The target is ornithine carbamoyltransferase from Burkholderiales.

Target sequence: MSPASRPRPPAPASHRTEEEQALLARAKALQRDAAQLPKPLLGKRLGLMSAAPDSEDAQLFRQAAQELGAHVALIPAATEPLEGDADPLPGVGRLLGRLYDAVECQGLSEAVVNDLAAVARIPIYAGLAGHGHAIFRLARAWQTSAPLIQRRHWLVQATLLATLS

Starting minibinder: MDLIEIVIELGLNELLEALEQGESVEELEEMLEEIIEEARSSGNYSDFVEEVVDEIKEVLRKR

Every structure here is computed, and every binding outcome is inferred from those models rather than measured.

The first round tries Gln21→Glu in the binder's first helix, and the variant is predicted to keep about the same affinity. Neither side chain holds a steady contact with the target. The binder settles into a different pose without benefit, so the starting design remains the parent sequence, on which the next mutations are made.

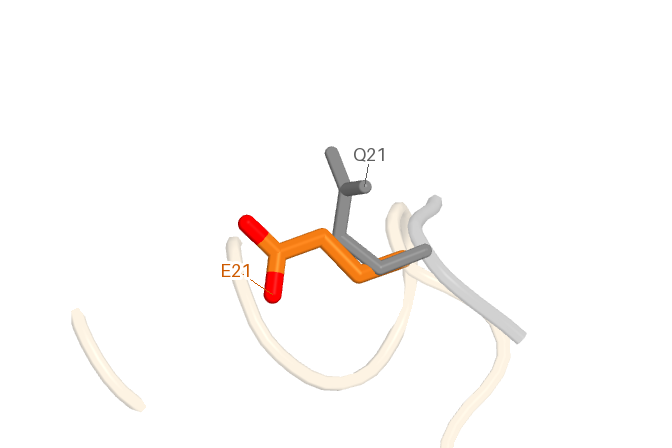
Gln21→Glu, with the old binder overlaid on the new pose; old side chains are gray, new ones orange, and target residues, when near enough to appear, blue. The close-ups each come from a single predicted structure, whose polar contacts are dashed; the text follows the consensus of the predictions, so the two can differ.

In round two, grafting Leu3→Ala/Glu34→Ile/Glu38→Tyr onto the parent sequence greatly loosens its predicted grip. In the parent, Leu3 rests against target Met49 and Val92, while Glu34 and Glu38, on the second helix, form salt bridges with target Arg98 and Arg94, respectively. The variant cannot be placed reliably. Shrinking a hydrophobic anchor and removing both charges could each contribute.

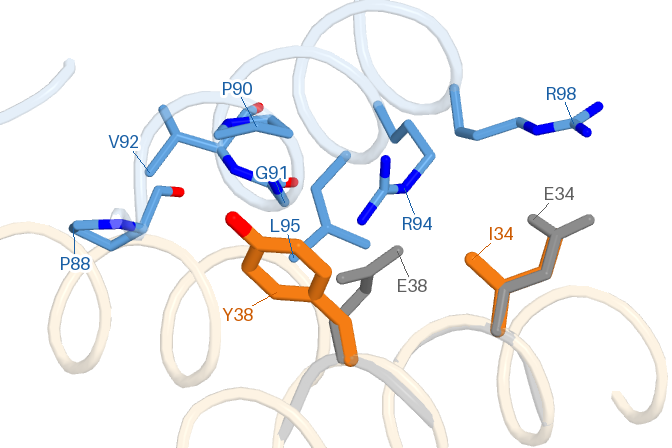
Glu38→Tyr and Glu34→Ile, overlaid on the parent's pose near target Arg94, Leu95 and Arg98.

With Ile4→Arg/Glu34→Asp/Glu38→Gln in round three, the binder likely ranks alongside the parent sequence, which is retained. Ile4 lies against target Pro88, Gly91 and Val92. In a changed pose, Arg4 still meets Pro88, pairs with target Asp87 and hydrogen-bonds to the backbone of target Thr79. Binder positions 34 and 38 disengage, so the new polar contacts may offset the lost ones.

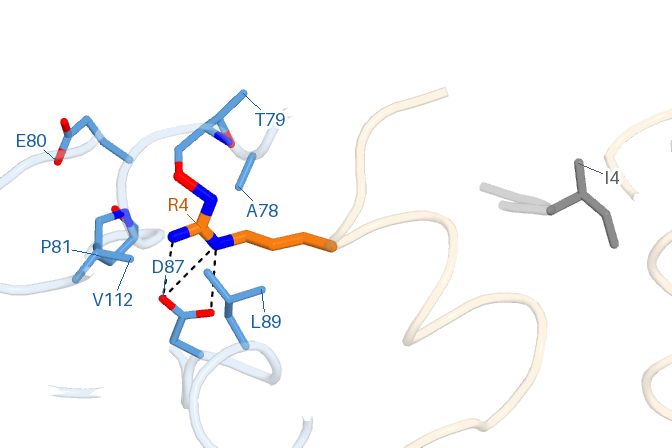
Ile4→Arg near target Thr79 and Asp87, with the old binder overlaid on the new pose.

Round four's Glu34→Pro variant is expected to lose a great deal of affinity. The glutamate both leans on target Arg98 and pairs with its charge, whereas the variant yields no trustworthy complex. Since position 34 loses that contact in round three without a net penalty, proline's tendency to break helices is a plausible cause.

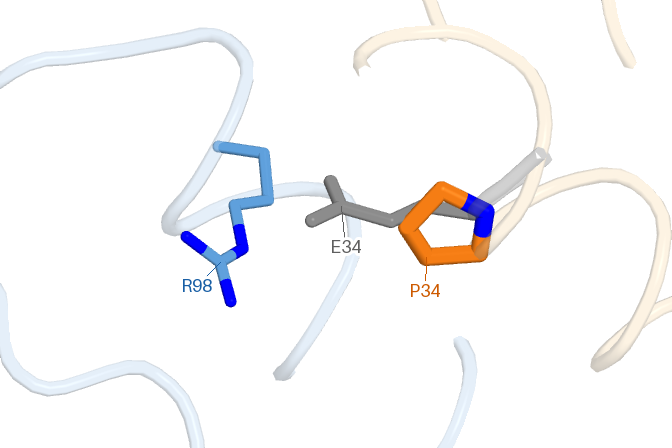
Glu34→Pro, overlaid on the parent's pose beside target Arg98.

Adding Asp2→Tyr/Ile6→Tyr/Leu10→Trp in round five sharply weakens the modelled grip. Along the parent's first helix, Asp2 grazes target Ala78 and Glu80, Ile6 meets target Pro76 and Ala78, and Leu10 covers target Ile75 and Pro76. The aromatic replacements may be too bulky for this surface, but no dependable pose emerges to show which is responsible.

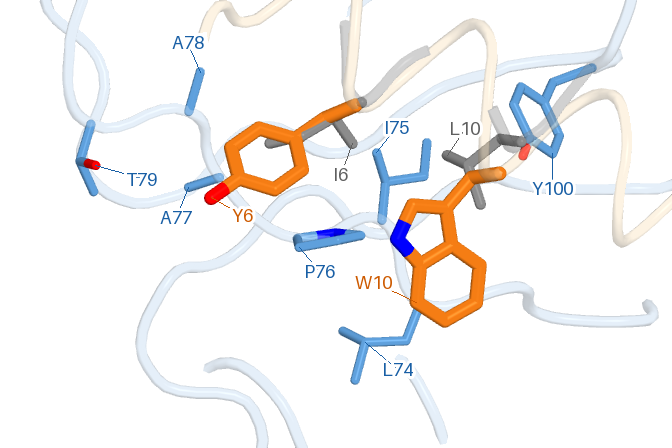
Leu10→Trp and Ile6→Tyr near target Ile75, Pro76 and Ala78.

With Leu3→Pro/Ile35→Leu in round six, the binder likely ranks below the parent sequence. Position 3 leaves target Met49 and Val92 for Pro81, Leu82 and Pro88, while position 35 remains marginal. Binder Ile4, Ile6 and Val7 also lose their respective contacts with target Val92, Pro76 and Leu96, suggesting that the first helix sits less snugly.

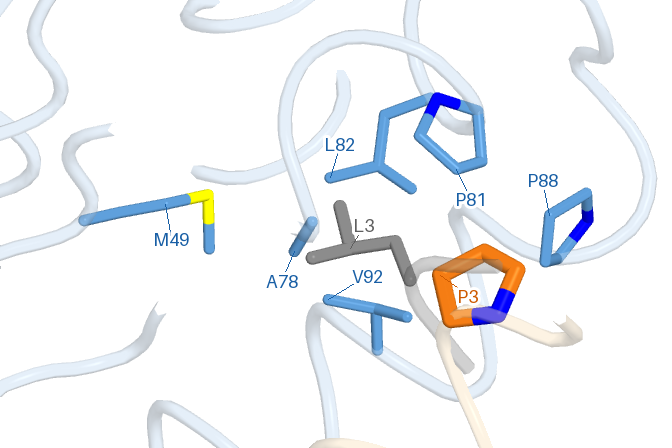
Leu3→Pro among target Met49, Pro81, Leu82, Pro88 and Val92.

The Leu3→Arg/Ile8→Asp/Met31→Gln variant of round seven is predicted to bind far more weakly. In the parent, Leu3 nestles against target Met49 and Val92, Ile8 brushes target Leu95, and Met31 rests on target Leu99. The variant's placement is uncertain. Charged and polar groups are costly to pull out of water, and these nonpolar partners probably offer little in return.

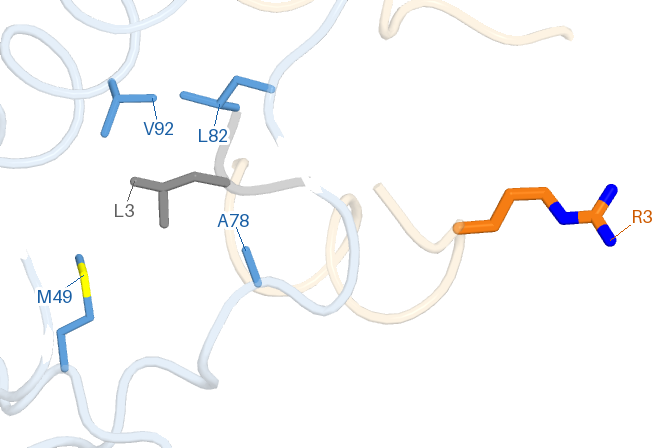
Leu3→Arg, overlaid on the parent's pose near target Met49 and Val92.

In round eight, grafting Met31→Ile onto the parent sequence improves its predicted grip. Direct contact does not explain this, since the isoleucine only skims target Arg98 and Leu99, where methionine sits firmly on Leu99. However, neighboring binder Glu30 gains a salt bridge to Arg98, so the benefit may come from how the second helix settles. Ile31 is carried forward.

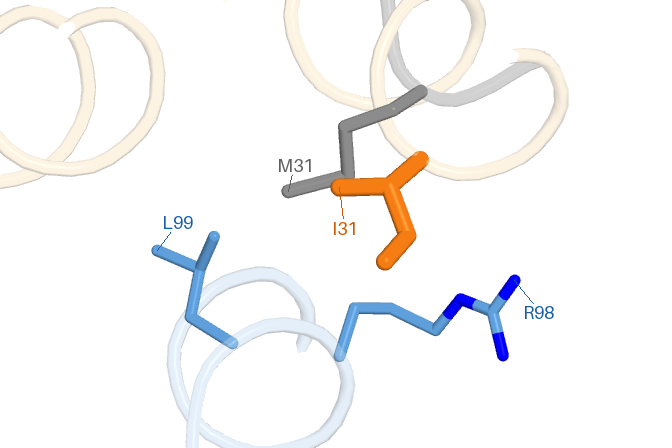
Met31→Ile beside target Arg98 and Leu99.

With Leu3→Phe in round nine, the binder likely falls below the new parent sequence. The ring keeps leucine's partners, target Met49 and Val92, and adds Ala78, Leu82, Leu89 and Leu108. Binder Met1 and Ile6 also gain contacts, although Glu38 loses target Gly91. The contacts do not readily explain the decline, a reminder that touching more residues need not mean fitting better.

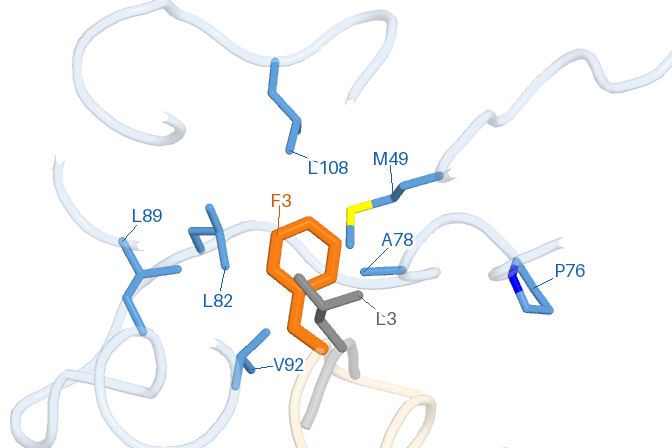
Leu3→Phe among target Met49, Leu82, Leu89, Val92 and Leu108.

Round ten's Ile6→Tyr/Ile35→Phe/Glu38→Trp variant shows a large drop in predicted affinity. The parent's Ile6 lies on target Pro76, Ile35 is just within reach of target Leu95, and Glu38 lies across target Gly91 and Leu95 while pairing with Arg94. No reliable arrangement is found for the variant. Crowding and the lost charge are both possible causes.

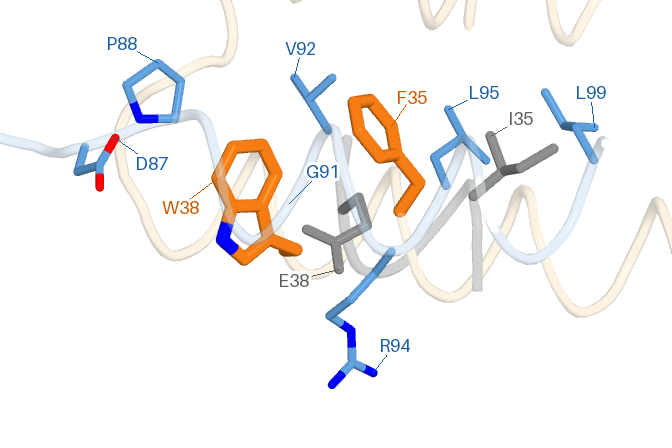
Glu38→Trp and Ile35→Phe near target Gly91, Arg94, Leu95 and Leu99.

Introducing Leu10→Val/Gln21→Glu in round eleven tightens the modelled grip. The smaller valine preserves the contact with target Ile75, position 21 still has no steady partner, and binder Glu14 now lies against target Tyr100. Because Gln21→Glu alone changes little in round one, valine is the likelier contributor, though that comparison uses an earlier parent. Both mutations are kept.

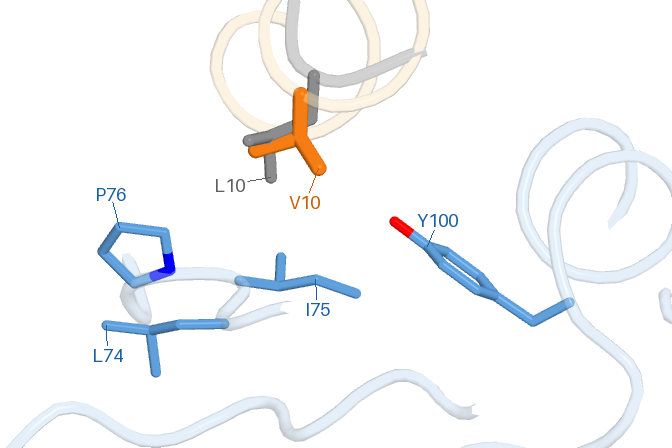
Leu10→Val near target Ile75, Pro76 and Tyr100.

With Glu37→Asp in round twelve, the binder likely ranks level with the parent sequence, which stays as it is. This second-helix position has no lasting target contact in either form, so shortening it while keeping its charge seems to matter little.

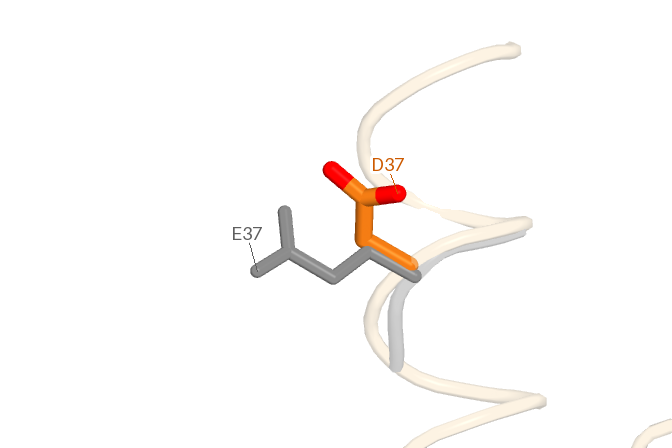
Glu37→Asp, with no target residue close enough to be drawn.

The Met1→Ile/Glu14→Asp/Glu38→Gln variant of round thirteen is expected to lose affinity. Position 1 gives up only faint contacts. Asp14 keeps a hydrogen bond to target Tyr100 and gains a backbone hydrogen bond with target Arg45, but loses glutamate's packing against Tyr100 and its bond to target His71. Gln38 retains its packing without the salt bridge to target Arg94. Target Arg98 also trades binder Glu30 and Glu34 for Glu27. A thinner network of charge pairs may contribute, but no single mutation can be blamed.

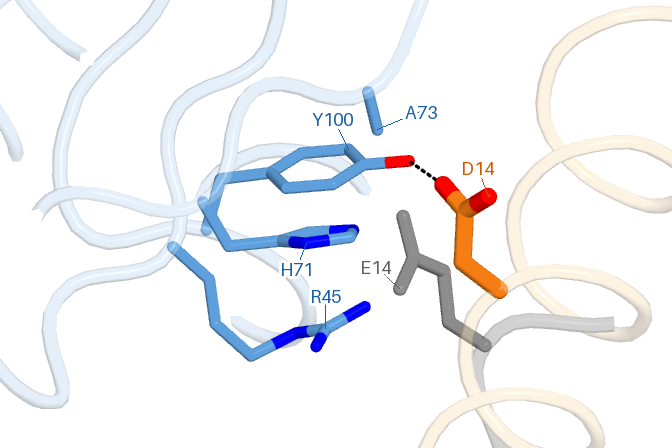
Glu14→Asp near target Arg45, His71 and Tyr100.

In round fourteen, grafting Ile4→Leu/Ile6→Asn/Glu14→Val onto the parent sequence strengthens its predicted hold. Leu4 keeps target Gly91 and Val92 but releases Pro88. Asn6 lets go of target Ala78, stays against Pro76 and adds a hydrogen bond to its backbone. Val14 exchanges hydrogen bonds to target His71 and Tyr100 for packing against Arg45, Leu99 and Tyr100. A polar group that finds a backbone partner and a nonpolar group that covers hydrophobic surface could both help, though their effects are not separated. All three mutations enter the parent sequence.

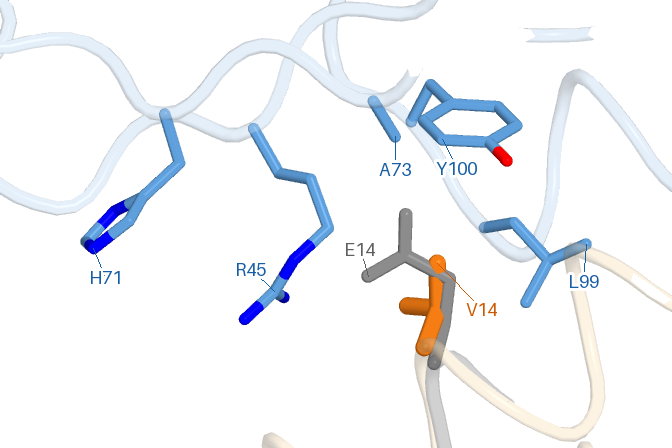
Glu14→Val among target Arg45, His71, Leu99 and Tyr100.

With Ala18→Val/Glu38→Asp in round fifteen, the binder likely ranks far below the parent sequence. Ala18 lightly touches target Arg45, and Glu38 pairs with target Arg94 while resting on Leu95. Valine may crowd the first site, or aspartate may fall short at the second. Both also favor helices less than the residues they replace, and the modelled complex is too uncertain to distinguish these explanations.

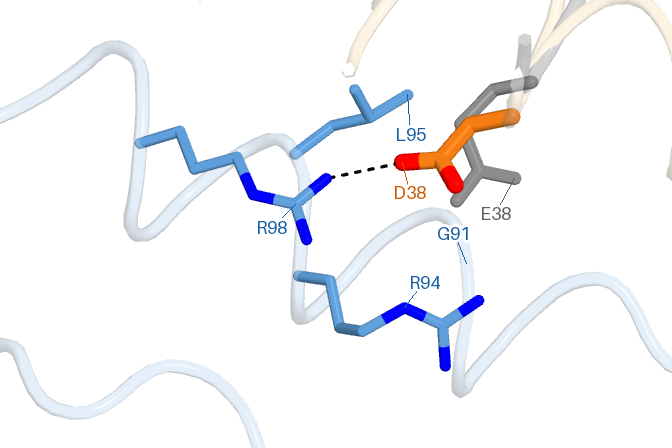
Glu38→Asp near target Gly91, Arg94, Leu95 and Arg98.

Round sixteen's Glu23→Leu variant is predicted to lose affinity. Glu23, in the loop between the binder's first two helices, forms a salt bridge with target Arg45, while leucine finds no steady partner. Losing the charge or exposing a greasy side chain could account for the decline.

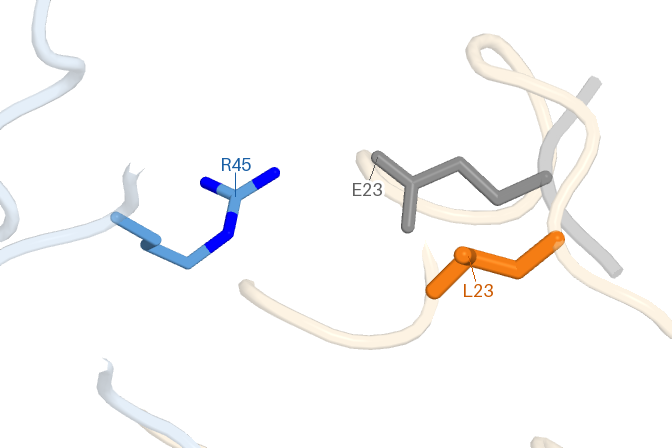
Glu23→Leu beside target Arg45.

Putting Glu23→Asp into the parent sequence in round seventeen leaves its modelled grip essentially unchanged, and Glu23 stays. Aspartate also loses the bridge to target Arg45, so that bridge alone cannot explain the leucine result. Together, the two rounds suggest that this loop position prefers negative charge, or simply polarity, even without a direct partner.

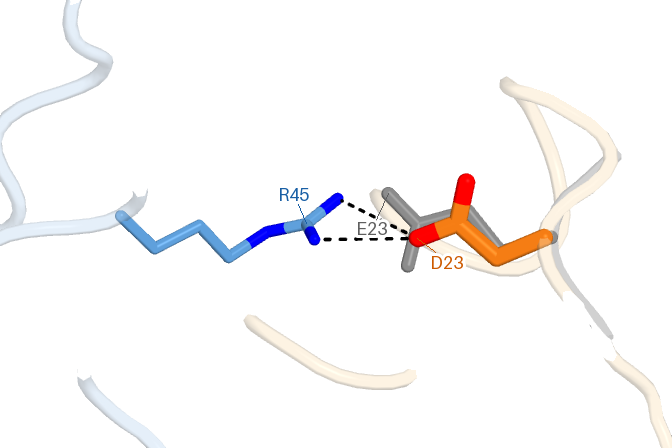
Glu23→Asp beside target Arg45.

With Asn13→Ile/Leu16→Asn/Asn44→Leu in round eighteen, the binder likely ranks alongside the parent sequence. Positions 13 and 16 are in the first helix and position 44 is in a loop. None engages the target steadily before or after, which probably explains the tolerance. The mutations are not kept.

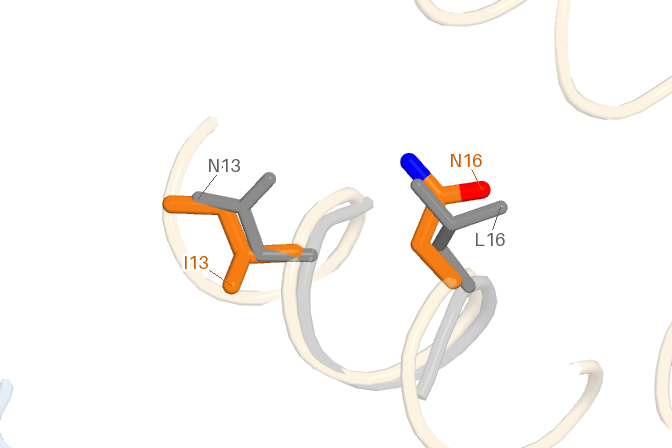
Asn13→Ile and Leu16→Asn, with no target residue near enough to appear.

The Asp2→Leu/Ile31→Asn variant of round nineteen is expected to lose affinity. Leu2 removes a negative charge near target Glu80 but only grazes target Ala78. Ile31, which in this parent lies against target Arg98 and Leu99, gives way to an asparagine that keeps Leu99 and hydrogen-bonds to Arg98. Binder Met1 and Ile35 gain packing, but Glu34 loses its salt bridge to Arg98. The new hydrogen bond may displace a more useful interaction, although neither mutation is tested alone.

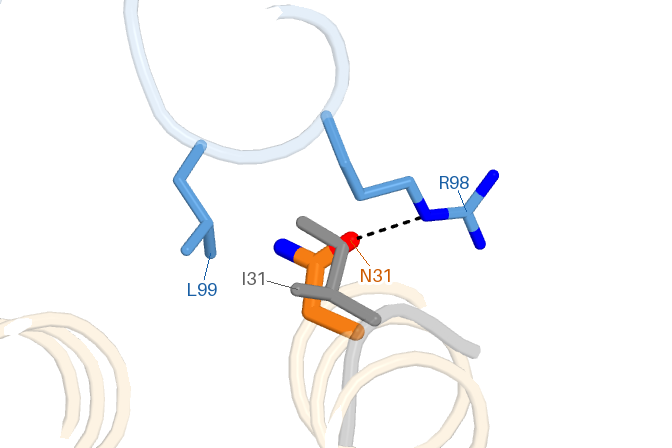
Ile31→Asn beside target Arg98 and Leu99.

The best design overall comes from round fourteen. It carries Ile4→Leu/Ile6→Asn/Leu10→Val/Glu14→Val/Gln21→Glu/Met31→Ile, has a confidently modelled interface, and is predicted to bind far better than the starting design.

Final sequence: MDLLENVIEVGLNVLLEALEEGESVEELEEILEEIIEEARSSGNYSDFVEEVVDEIKEVLRKR

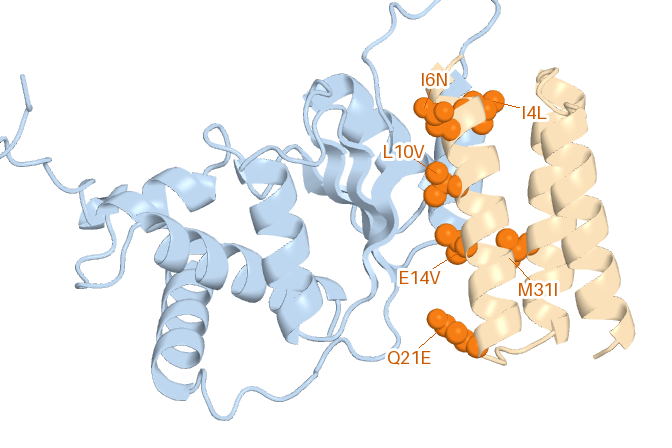
The whole final complex, with the target pale blue, the binder pale orange and side chains that differ from the start shown as orange spheres.

Against this target, the predictions favor a first helix lined with modest aliphatic side chains. Binder Leu3 and Leu4 gather around target Val92, with Leu3 also reaching Met49 and Ala77. Binder Val7 meets target Leu95 and Leu96, Val10 meets target Ile75, and Val14 meets target Arg45, Leu99 and Tyr100. Binder Asn6 supplies a hydrogen bond to the backbone of target Pro76, and Ile31 covers target Arg98 and Leu99 from the second helix.

Around that hydrophobic center, the models favor acidic residues facing the target's arginines: binder Glu30 and Glu34 at Arg98, Glu38 at Arg94, and, in the final complex, Glu21 and Glu23 at Arg45. Aspartate serves about as well at position 23. The predictions argue against proline at binder position 34, phenylalanine at 3 and leucine at 23. Less directly, because the mutations come in groups, they also discourage adding several large aromatics to the interface, making positions 3 or 31 polar, and replacing Glu38 without a compensating contact.